# Stepwise replacements in a nanobody against a bacterial BolA protein

The target is a bacterial BolA family transcriptional regulator.

Target sequence: MKEEIAKEVLEKCNGCYLHITDDSDSHKGHRGVSRHENTHFNVTIVSDTFLNKTKVKRHQYIYDICKPFFERGLHALSLQTLTHLEWKTNG

Starting nanobody, numbered sequentially along the chain: QVQLVESGGGLVQAGGSLRLSCAASGSISSSYNTGWYRQAPGKQRELVAAILSGDFTVYADSVKGRFTLSRDNAKNTVYLQMNSLKPEDTAVYYCNVGYAGSYWGQGTQVTVSS

Predicted structure:
Amino acid sequence: MKEEIAKEVLEKCNGCYLHITDDSDSHKGHRGVSRHENTHFNVTIVSDTFLNKTKVKRHQYIYDICKPFFERGLHALSLQTLTHLEWKTNG
Amino acid sequence: QVQLVESGGGLVQAGGSLRLSCAASGSISSSYNTGWYRQAPGKQRELVAAILSGDFTVYADSVKGRFTLSRDNAKNTVYLQMNSLKPEDTAVYYCNVGYAGSYWGQGTQVTVSS
């Protein structure tokens, strides 16, 4: 699922910086029990497609791209959405 | 700032191979996203392949199994090995590097004749 999310984001935001991690294991606890893959991802996207969009609109755009994955067991996306200028001044 | 120079494009028969190179003017760390996009006439630019942080590599479905993306950090160069080329692969191929900005090369033409 991580790979599919990355492909869809890169397709819609050509040339973006994308960092994506599977955070599913941080919710399993330490006993190494059940598999919880593909449930929680942390996603940082730096793209100038976000110019003139509020944080809410940026997040909605990414959630819409990822809608099929929520139907396939994705539970949460933790999003950080920035323009290149914002990244340069904050990152 | 990063400047990118693509090379390795050309004319090739269907079923043939090409290797594209993208040399960067500065150091490319494993934290940078690097990759290739392509644009055929009358079409939108599309993803071909990208290496994300942690050497996480993604491929467009249309090229998976035929194209291999690699990065040589010591040479600040990204390579795209293209095998089993088809006429549908005909496009201008653009190298991209993303981190604090999005940097693009000027593009290299790949033409696959039947």

Every structure and binding effect described here was computed, and none was measured.

## Step 1: L52I, G98A and A100N

These replacements were predicted to improve binding over the starting design, and the variant became the running best. In the binder's CDR2 loop, I52 kept leucine's contact with target strand residue L18 and also reached helical L10. In CDR3, A98 set a methyl group against target Y17, which glycine had only grazed, while N100 met target K88. Binder D55 gained a salt bridge to target K2, and binder S53 lost its hydrogen bond to target H19. Added nonpolar contact may have helped, though no single replacement could be credited.

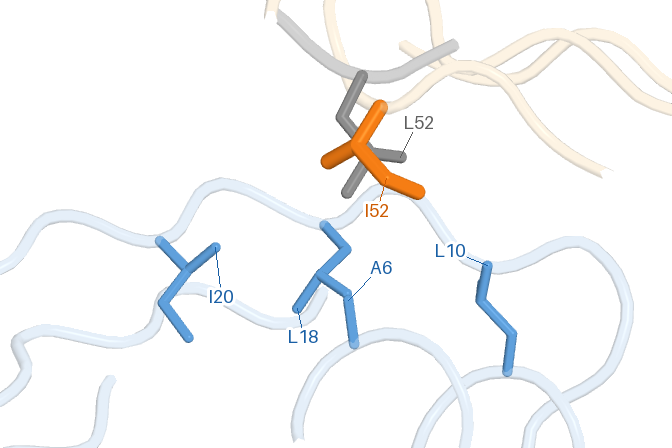
L52I near target L10 and L18, with the old side chain in gray, the new one in orange and target residues in blue. These views use one predicted model apiece and draw its polar contacts as dashes; the discussion ignores those that don't recur across predictions.

## Step 2: S31R, S53N and F56L

Predicted binding was stronger, so these replacements were carried forward too. In CDR2, S53 had hydrogen-bonded to the backbone of target L18; the longer N53 bonded to that of I20 and rested against H19. Binder I52 also reached target I20. L56 kept phenylalanine's contacts with target K2 and E3 but not A6, and R31 in CDR1 only brushed target Y17, as serine had. A better fit along the target strand plausibly outweighed losing the previous step's D55 salt bridge and N100 contact.

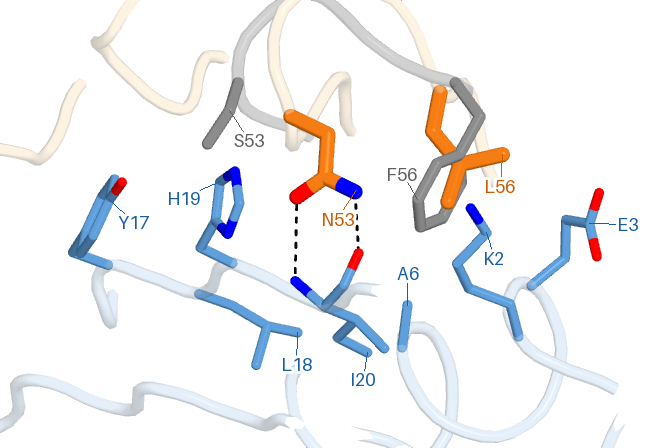
S53N and F56L with target K2, E3, H19 and I20.

## Step 3: L56Y, A98N and Y99L

By the model, this variant was less likely to bind than the running best. Y56 touched target K2 and E3 just as leucine had, and N98 added hydrogen bonds to target H84 and the G15 backbone. However, binder Y99 had lain against target Y17 and W87, with a backbone hydrogen bond to W87, whereas L99 merely skimmed W87. The new polar bonds apparently did not make up for the lost aromatic contacts.

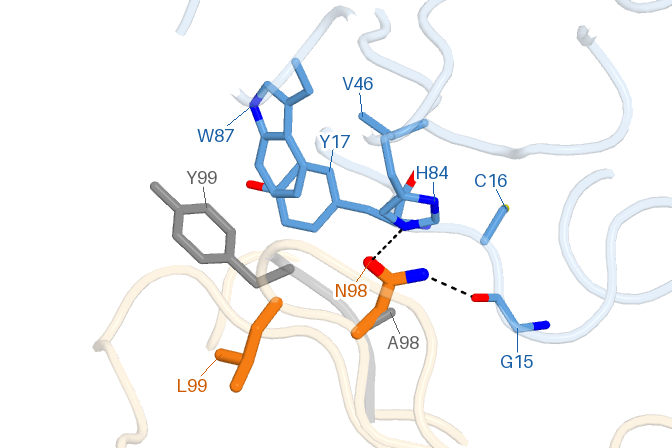
A98N and Y99L with target G15, Y17, H84 and W87.

## Step 4: I52P, V58Y and Y99M

This set was predicted to impair binding severely. P52 gave up isoleucine's close fit against target L18 and I20, and flexible M99 reproduced neither tyrosine's aromatic contacts nor its backbone bond. In CDR2, Y58 reached only the same target residues as valine, E3 and K7, while framework residue L47 lost target K7. Loosening both CDR loops at once probably explained the drop.

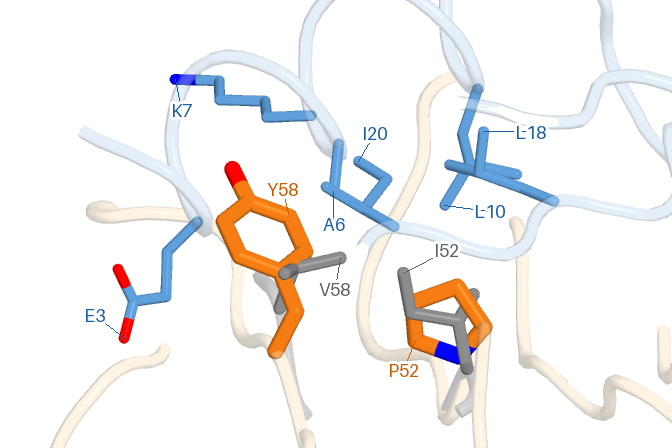
V58Y and I52P with target E3, K7, L18 and I20.

## Step 5: N33F, V58N and A98Q

Predicted binding was much weaker. In CDR1, N33 had touched target Y17 and L18 and hydrogen-bonded to the L18 backbone; F33, whose ring lacks an amide to make that bond, held no lasting contact. N58 traded valine's packing against the target helix for a bond to the E3 backbone. Q98 bonded to target G15 and H84, but neighboring Y99 lost target Y17. Extra hydrogen bonds again seemed a poor exchange for existing contacts.

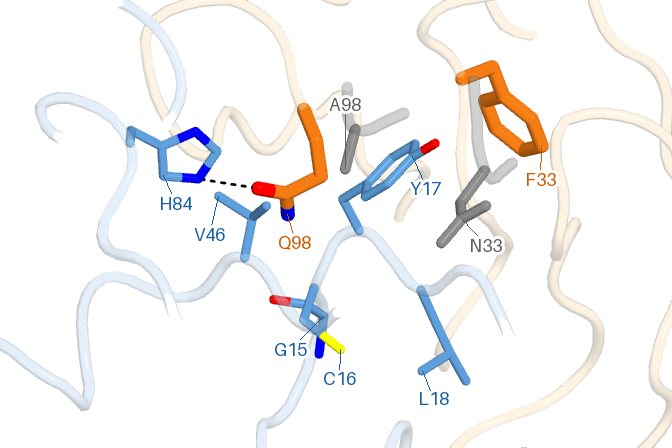
A98Q and N33F with target G15, Y17, L18 and H84.

## Step 6: R31Y, I52L and G101R

The model made this variant less likely to bind. Y31 stayed as marginal as arginine, while L52 kept target L18 but lost I20. In CDR3, G101 had made a backbone hydrogen bond to target H84, which R101 hardly reached. The bonds from binder N53 to target I20 and binder Y99 to target W87 also vanished, suggesting that both loops had shifted.

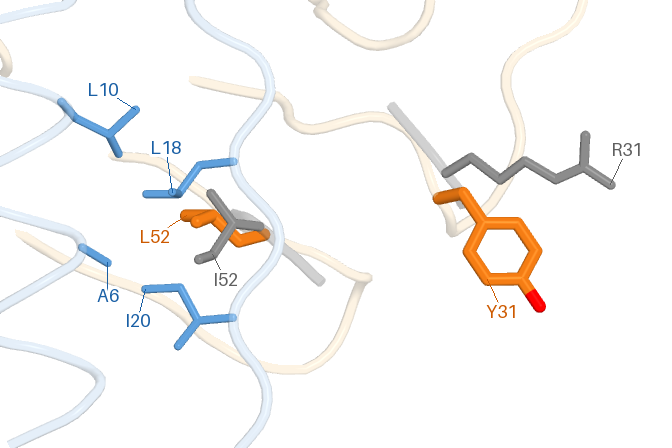
I52L and R31Y, with target L10, L18 and I20.

## Step 7: A50S, V58T and Y59W

Predicted binding was essentially unchanged, and the running best stayed in place. T58, shaped like valine but bearing a hydroxyl, lay against target A6 and K7 and hydrogen-bonded to the helix backbone at E3 and K7. Its new bonds may only have repaid the cost of taking a hydroxyl out of water. Also in CDR2, S50 and W59 remained at the fringes of target L10 and K7, respectively, like their predecessors.

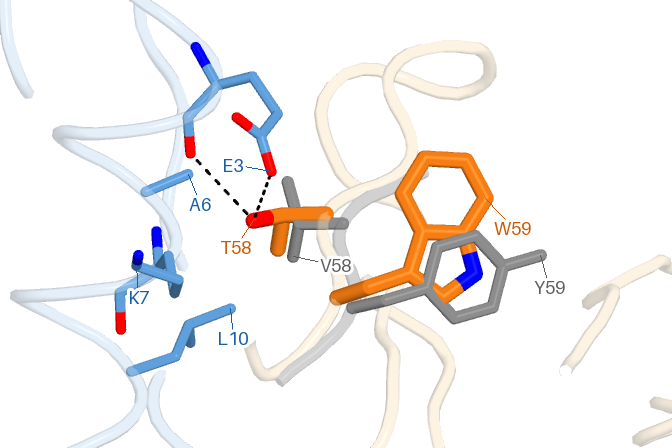
V58T and Y59W with target E3, A6 and K7.

## Step 8: I52L, N53P and Y99G

Together these were predicted to impair binding. L52 exchanged target I20 for L10. P53 sat against target Y17 and H19, but proline has no hydrogen-bond donor, and asparagine's bond to the I20 backbone was gone. G99, lacking a side chain, made only faint contact with target Y17 and W87. Either of the latter losses could have accounted for the result.

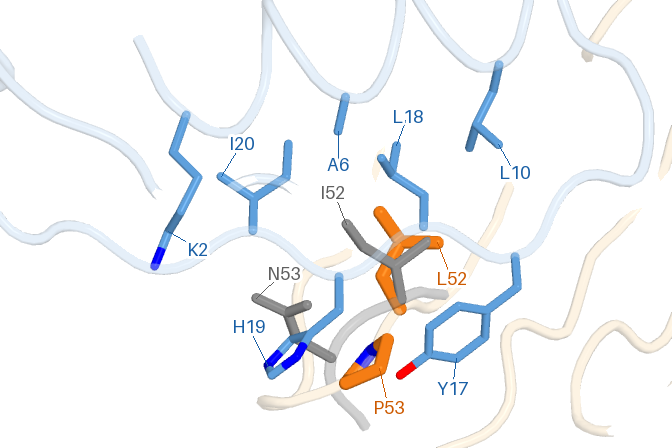
N53P and I52L with target L10, Y17, H19 and I20.

## Step 9: Y99N, N100S and S102Q

The variant was less likely to bind, by the model. In CDR3, S102 had hydrogen-bonded to the backbone of target G15; Q102 bonded instead to the N14 backbone and to H84. S100 added a backbone bond to target H84, and binder N96 gained one to the target G15 backbone. Yet N99 scarcely met target Y17 or W87, so a richer polar network seemed unable to replace the tyrosine ring.

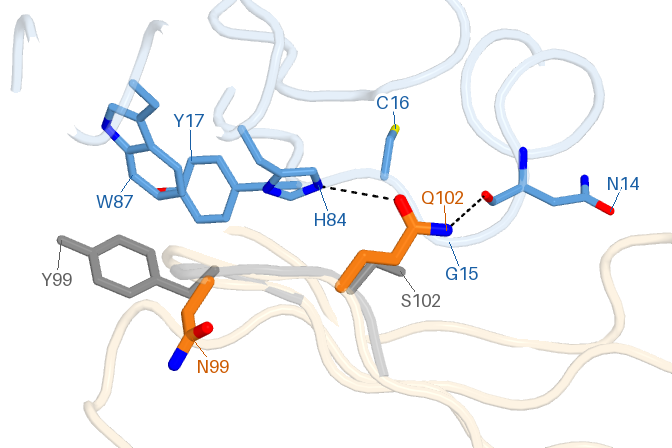
S102Q and Y99N with target N14, Y17, H84 and W87.

## Step 10: S29D, A50T and V58I

These replacements were predicted to improve binding, giving a new running best. Valine 58 had touched target E3 and K7; isoleucine, one carbon larger, also covered A6 and L10 on the same helix. Framework D61 settled against target K7, although the binder's I52, L56 and N96 lost target I20, K2 and G15, respectively. D29 in CDR1 stayed off the target and T50 only grazed target L10, making I58 the likeliest, though unproven, contributor.

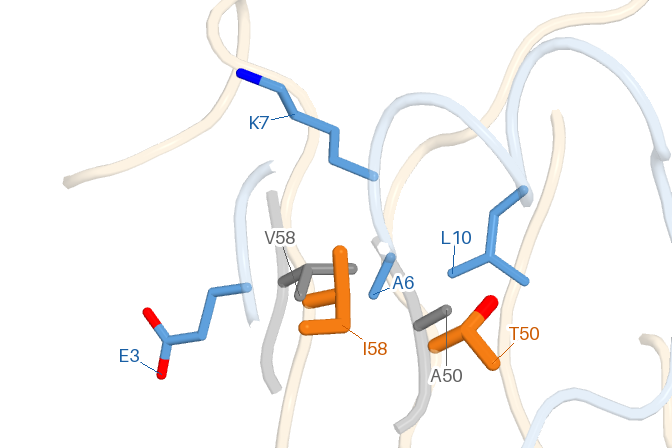
V58I and A50T with target E3, A6, K7 and L10.

## Step 11: R31F, A98G and G101R

Predicted binding became far weaker. G98 lost alanine's contact with target Y17, and F31 lost even arginine's faint one. Although R101 leaned on target H84, binder Y99 lost both target Y17 and its bond to W87. Framework L47 also lost its backbone hydrogen bond to target E11. The small methyl at 98 may have helped to seat CDR3, though R101 could equally have disturbed the loop.

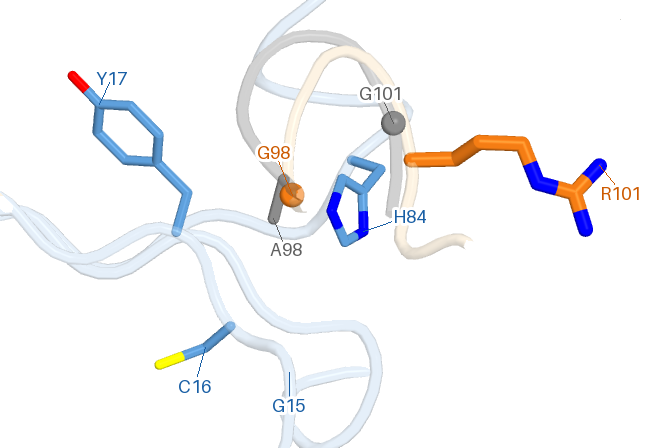
A98G and G101R with target Y17 and H84.

## Step 12: I52T, Y59R and A98S

By the model, this variant was much less likely to bind. Polar T52 retained only a trace of isoleucine's contact with target L18, and R59 was as peripheral as tyrosine. S98 stayed on target Y17 and added bonds to the G15 and Y17 backbones. However, binder N53 switched its bond from target I20 to Y17, and binder L47 lost its bond to target E11. Weaker hydrophobic packing at 52 may have unsettled the interface.

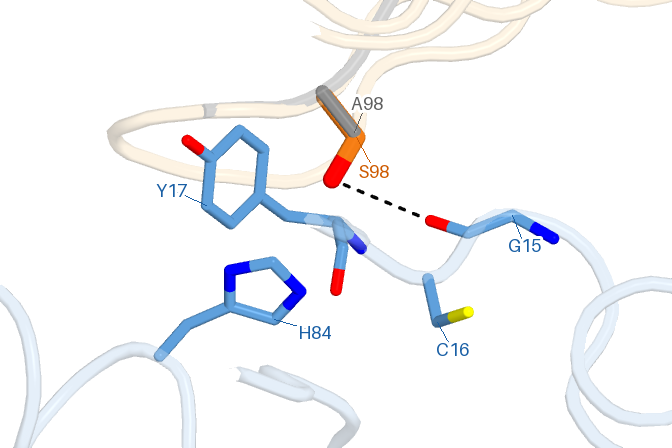
A98S with target G15, C16 and Y17.

## Step 13: N53G, N96D and G101I

A large impairment of binding was predicted. G53 lost both target H19 and the bond to I20. In CDR3, D96 and I101 were no closer to target G15 and H84 than the old residues, and the backbone bonds of binder L47 and Y99 disappeared. Besides the lost asparagine at 53, an unpaired charge at 96 may have been costly.

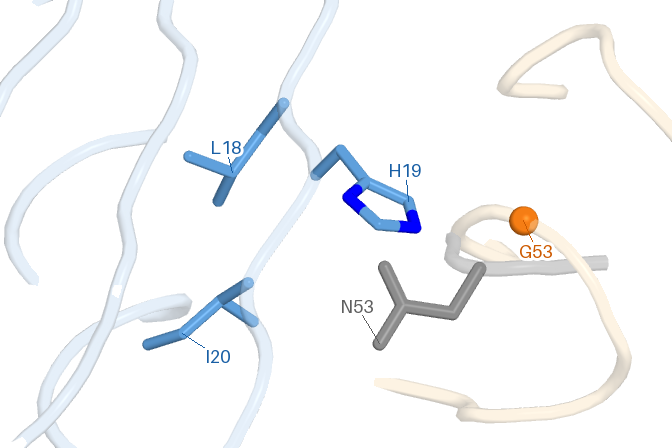
N53G with target L18, H19 and I20.

## Step 14: I52L, L56F and N96V

Predicted binding was again far weaker. F56 extended leucine's contact with target E3 to K2 and I20, but L52 moved from target L18 to L10. V96, like asparagine, hardly met target G15. In the framework, Y37 gained a bond to the target L10 backbone, while L47 lost its bond to target E11. The pose had perhaps slipped, but these contacts did not fully explain so large a drop.

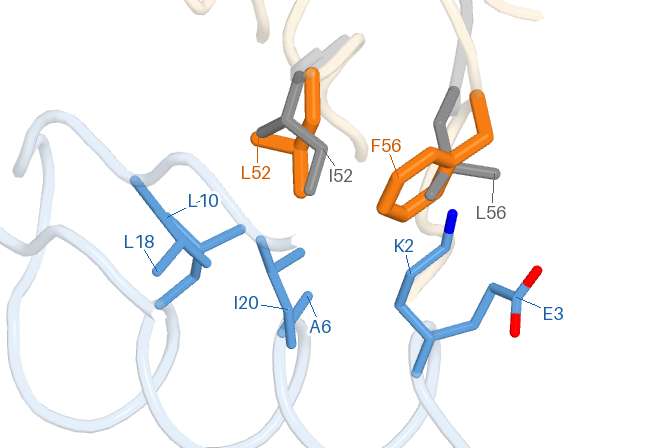
L56F and I52L with target K2, E3, L10, L18 and I20.

## Step 15: N53K, Y99L and G101A

This combination was predicted to impair binding greatly. K53 still lay against target H19 but made no bond to the I20 backbone. L99 kept target Y17 while losing W87 and the hydrogen bond to it, and A101 remained marginal at target H84. Binder N100 picked up target W87, but apparently could not stand in for tyrosine.

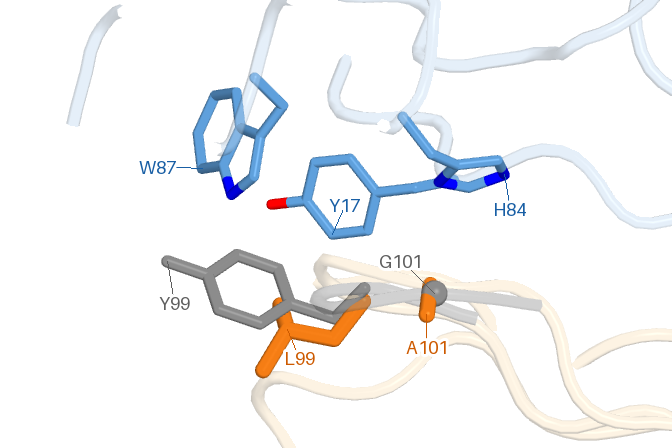
Y99L and G101A with target Y17, H84 and W87.

## Step 16: T50K, I52K and N96Y

The variant was far less likely to bind, and the model could not place it reliably on the target, so its contacts were unknown. Binder T50 and I52 had faced target L10 and L18, where charged lysines would plausibly be unwelcome. Bulky Y96 might also have crowded the target loop at G15.

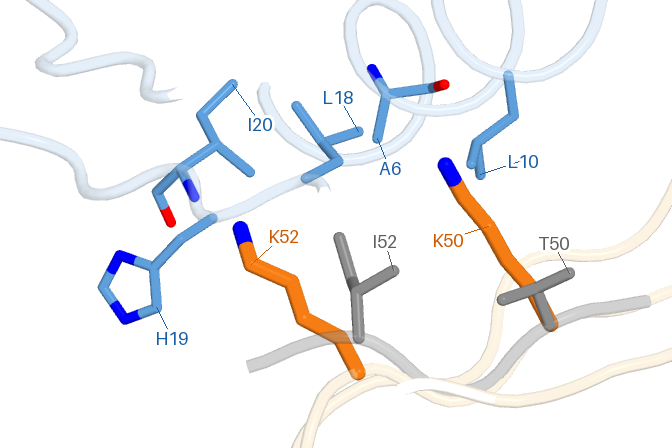
I52K and T50K near target L10 and L18, with the variant overlaid on the running best's pose.

## Step 17: N33W, N53S and L56K

Predicted binding was much weaker than for the running best. W33 spread across target L10, Y17 and L18 but lacked asparagine's bond to the L18 backbone. The shorter S53 left the target altogether, while K56 turned leucine's contact with target E3 into a salt bridge. Binder I52 lost target L18, and binder L47 lost target L10 and its bond to E11, suggesting that the large indole had displaced useful neighbors.

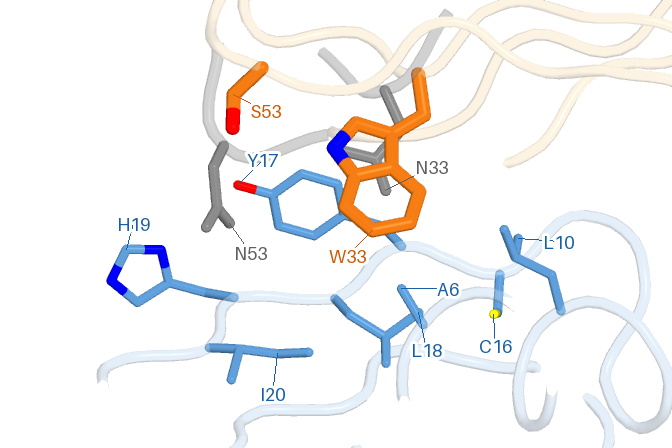
N33W and N53S with target L10, Y17, L18 and I20.

## Step 18: N33V, A98W and Y99H

These replacements were predicted to impair binding. V33 kept target Y17 but could not make asparagine's bond to L18. W98 reached well beyond alanine, touching target C16, Y17, V46, H84 and W87 and hydrogen-bonding to H84, whereas H99 lost all of tyrosine's contacts. Any benefit from tryptophan may have been masked by the other two replacements.

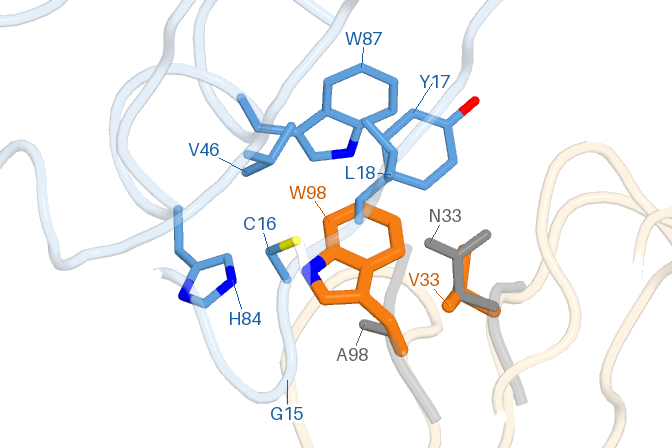
A98W and N33V with target Y17, L18, H84 and W87.

## Step 19: I58V, G101E and S102V

By the model, binding was much less likely. V58 kept target A6, K7 and L10 but lost E3. E101 formed a salt bridge with target K88, yet V102, lacking serine's hydroxyl, lost the bond to the target G15 backbone. Binder Y99 also lost its bond to target W87. An added charge pair seemed insufficient to offset the loosening of CDR3.

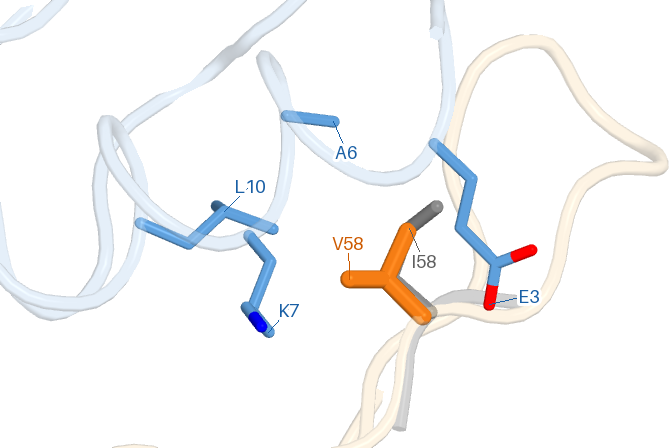
I58V with target E3, A6, K7 and L10.

## The final design

The overall best came from step 10 and was predicted to bind far more strongly than the starting nanobody, with a confidently modelled interface. It carried S29D, S31R, A50T, L52I, S53N, F56L, V58I, G98A and A100N.

Final sequence: QVQLVESGGGLVQAGGSLRLSCAASGSIDSRYNTGWYRQAPGKQRELVATIINGDLTIYADSVKGRFTLSRDNAKNTVYLQMNSLKPEDTAVYYCNVAYNGSYWGQGTQVTVSS

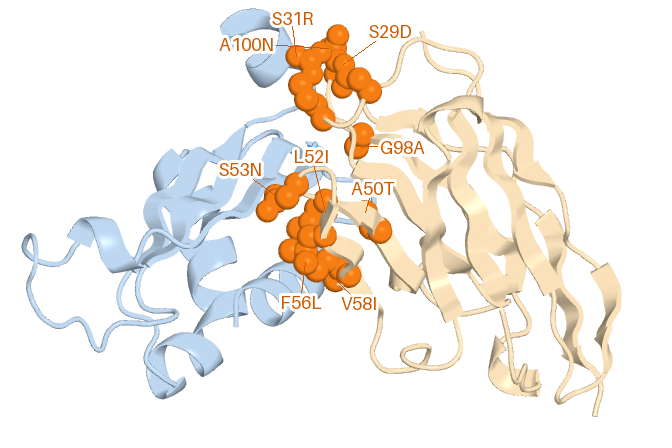
The whole final complex, with the target in pale blue, the binder in pale orange and side chains that differ from the start as orange spheres.

## What this target wants from a binder

Because replacements always came in groups, these preferences are inferences. The predictions favor medium-sized aliphatic side chains facing the target's helix and neighboring strand: I58 over target E3, A6, K7 and L10, and I52 against target L18. Along that strand they favor asparagines at binder positions 33 and 53, bonded to the backbone of target L18 and I20. In CDR3 they favor a small A98 against target Y17, aromatic Y99 against target Y17 and W87, glycine at 101, and S102 bonded to target G15.

The framework also carries the modelled interface. Binder Y37 and W104 cover target N14 and G15, D61 pairs with target K7, and L47 lies on the helix with a backbone bond to target E11.

The predictions argue against polar residues or proline at 52, bulky rings at 33, and replacing N96 or Y99. New hydrogen bonds and salt bridges generally did not rescue variants that gave up established packing or backbone bonds.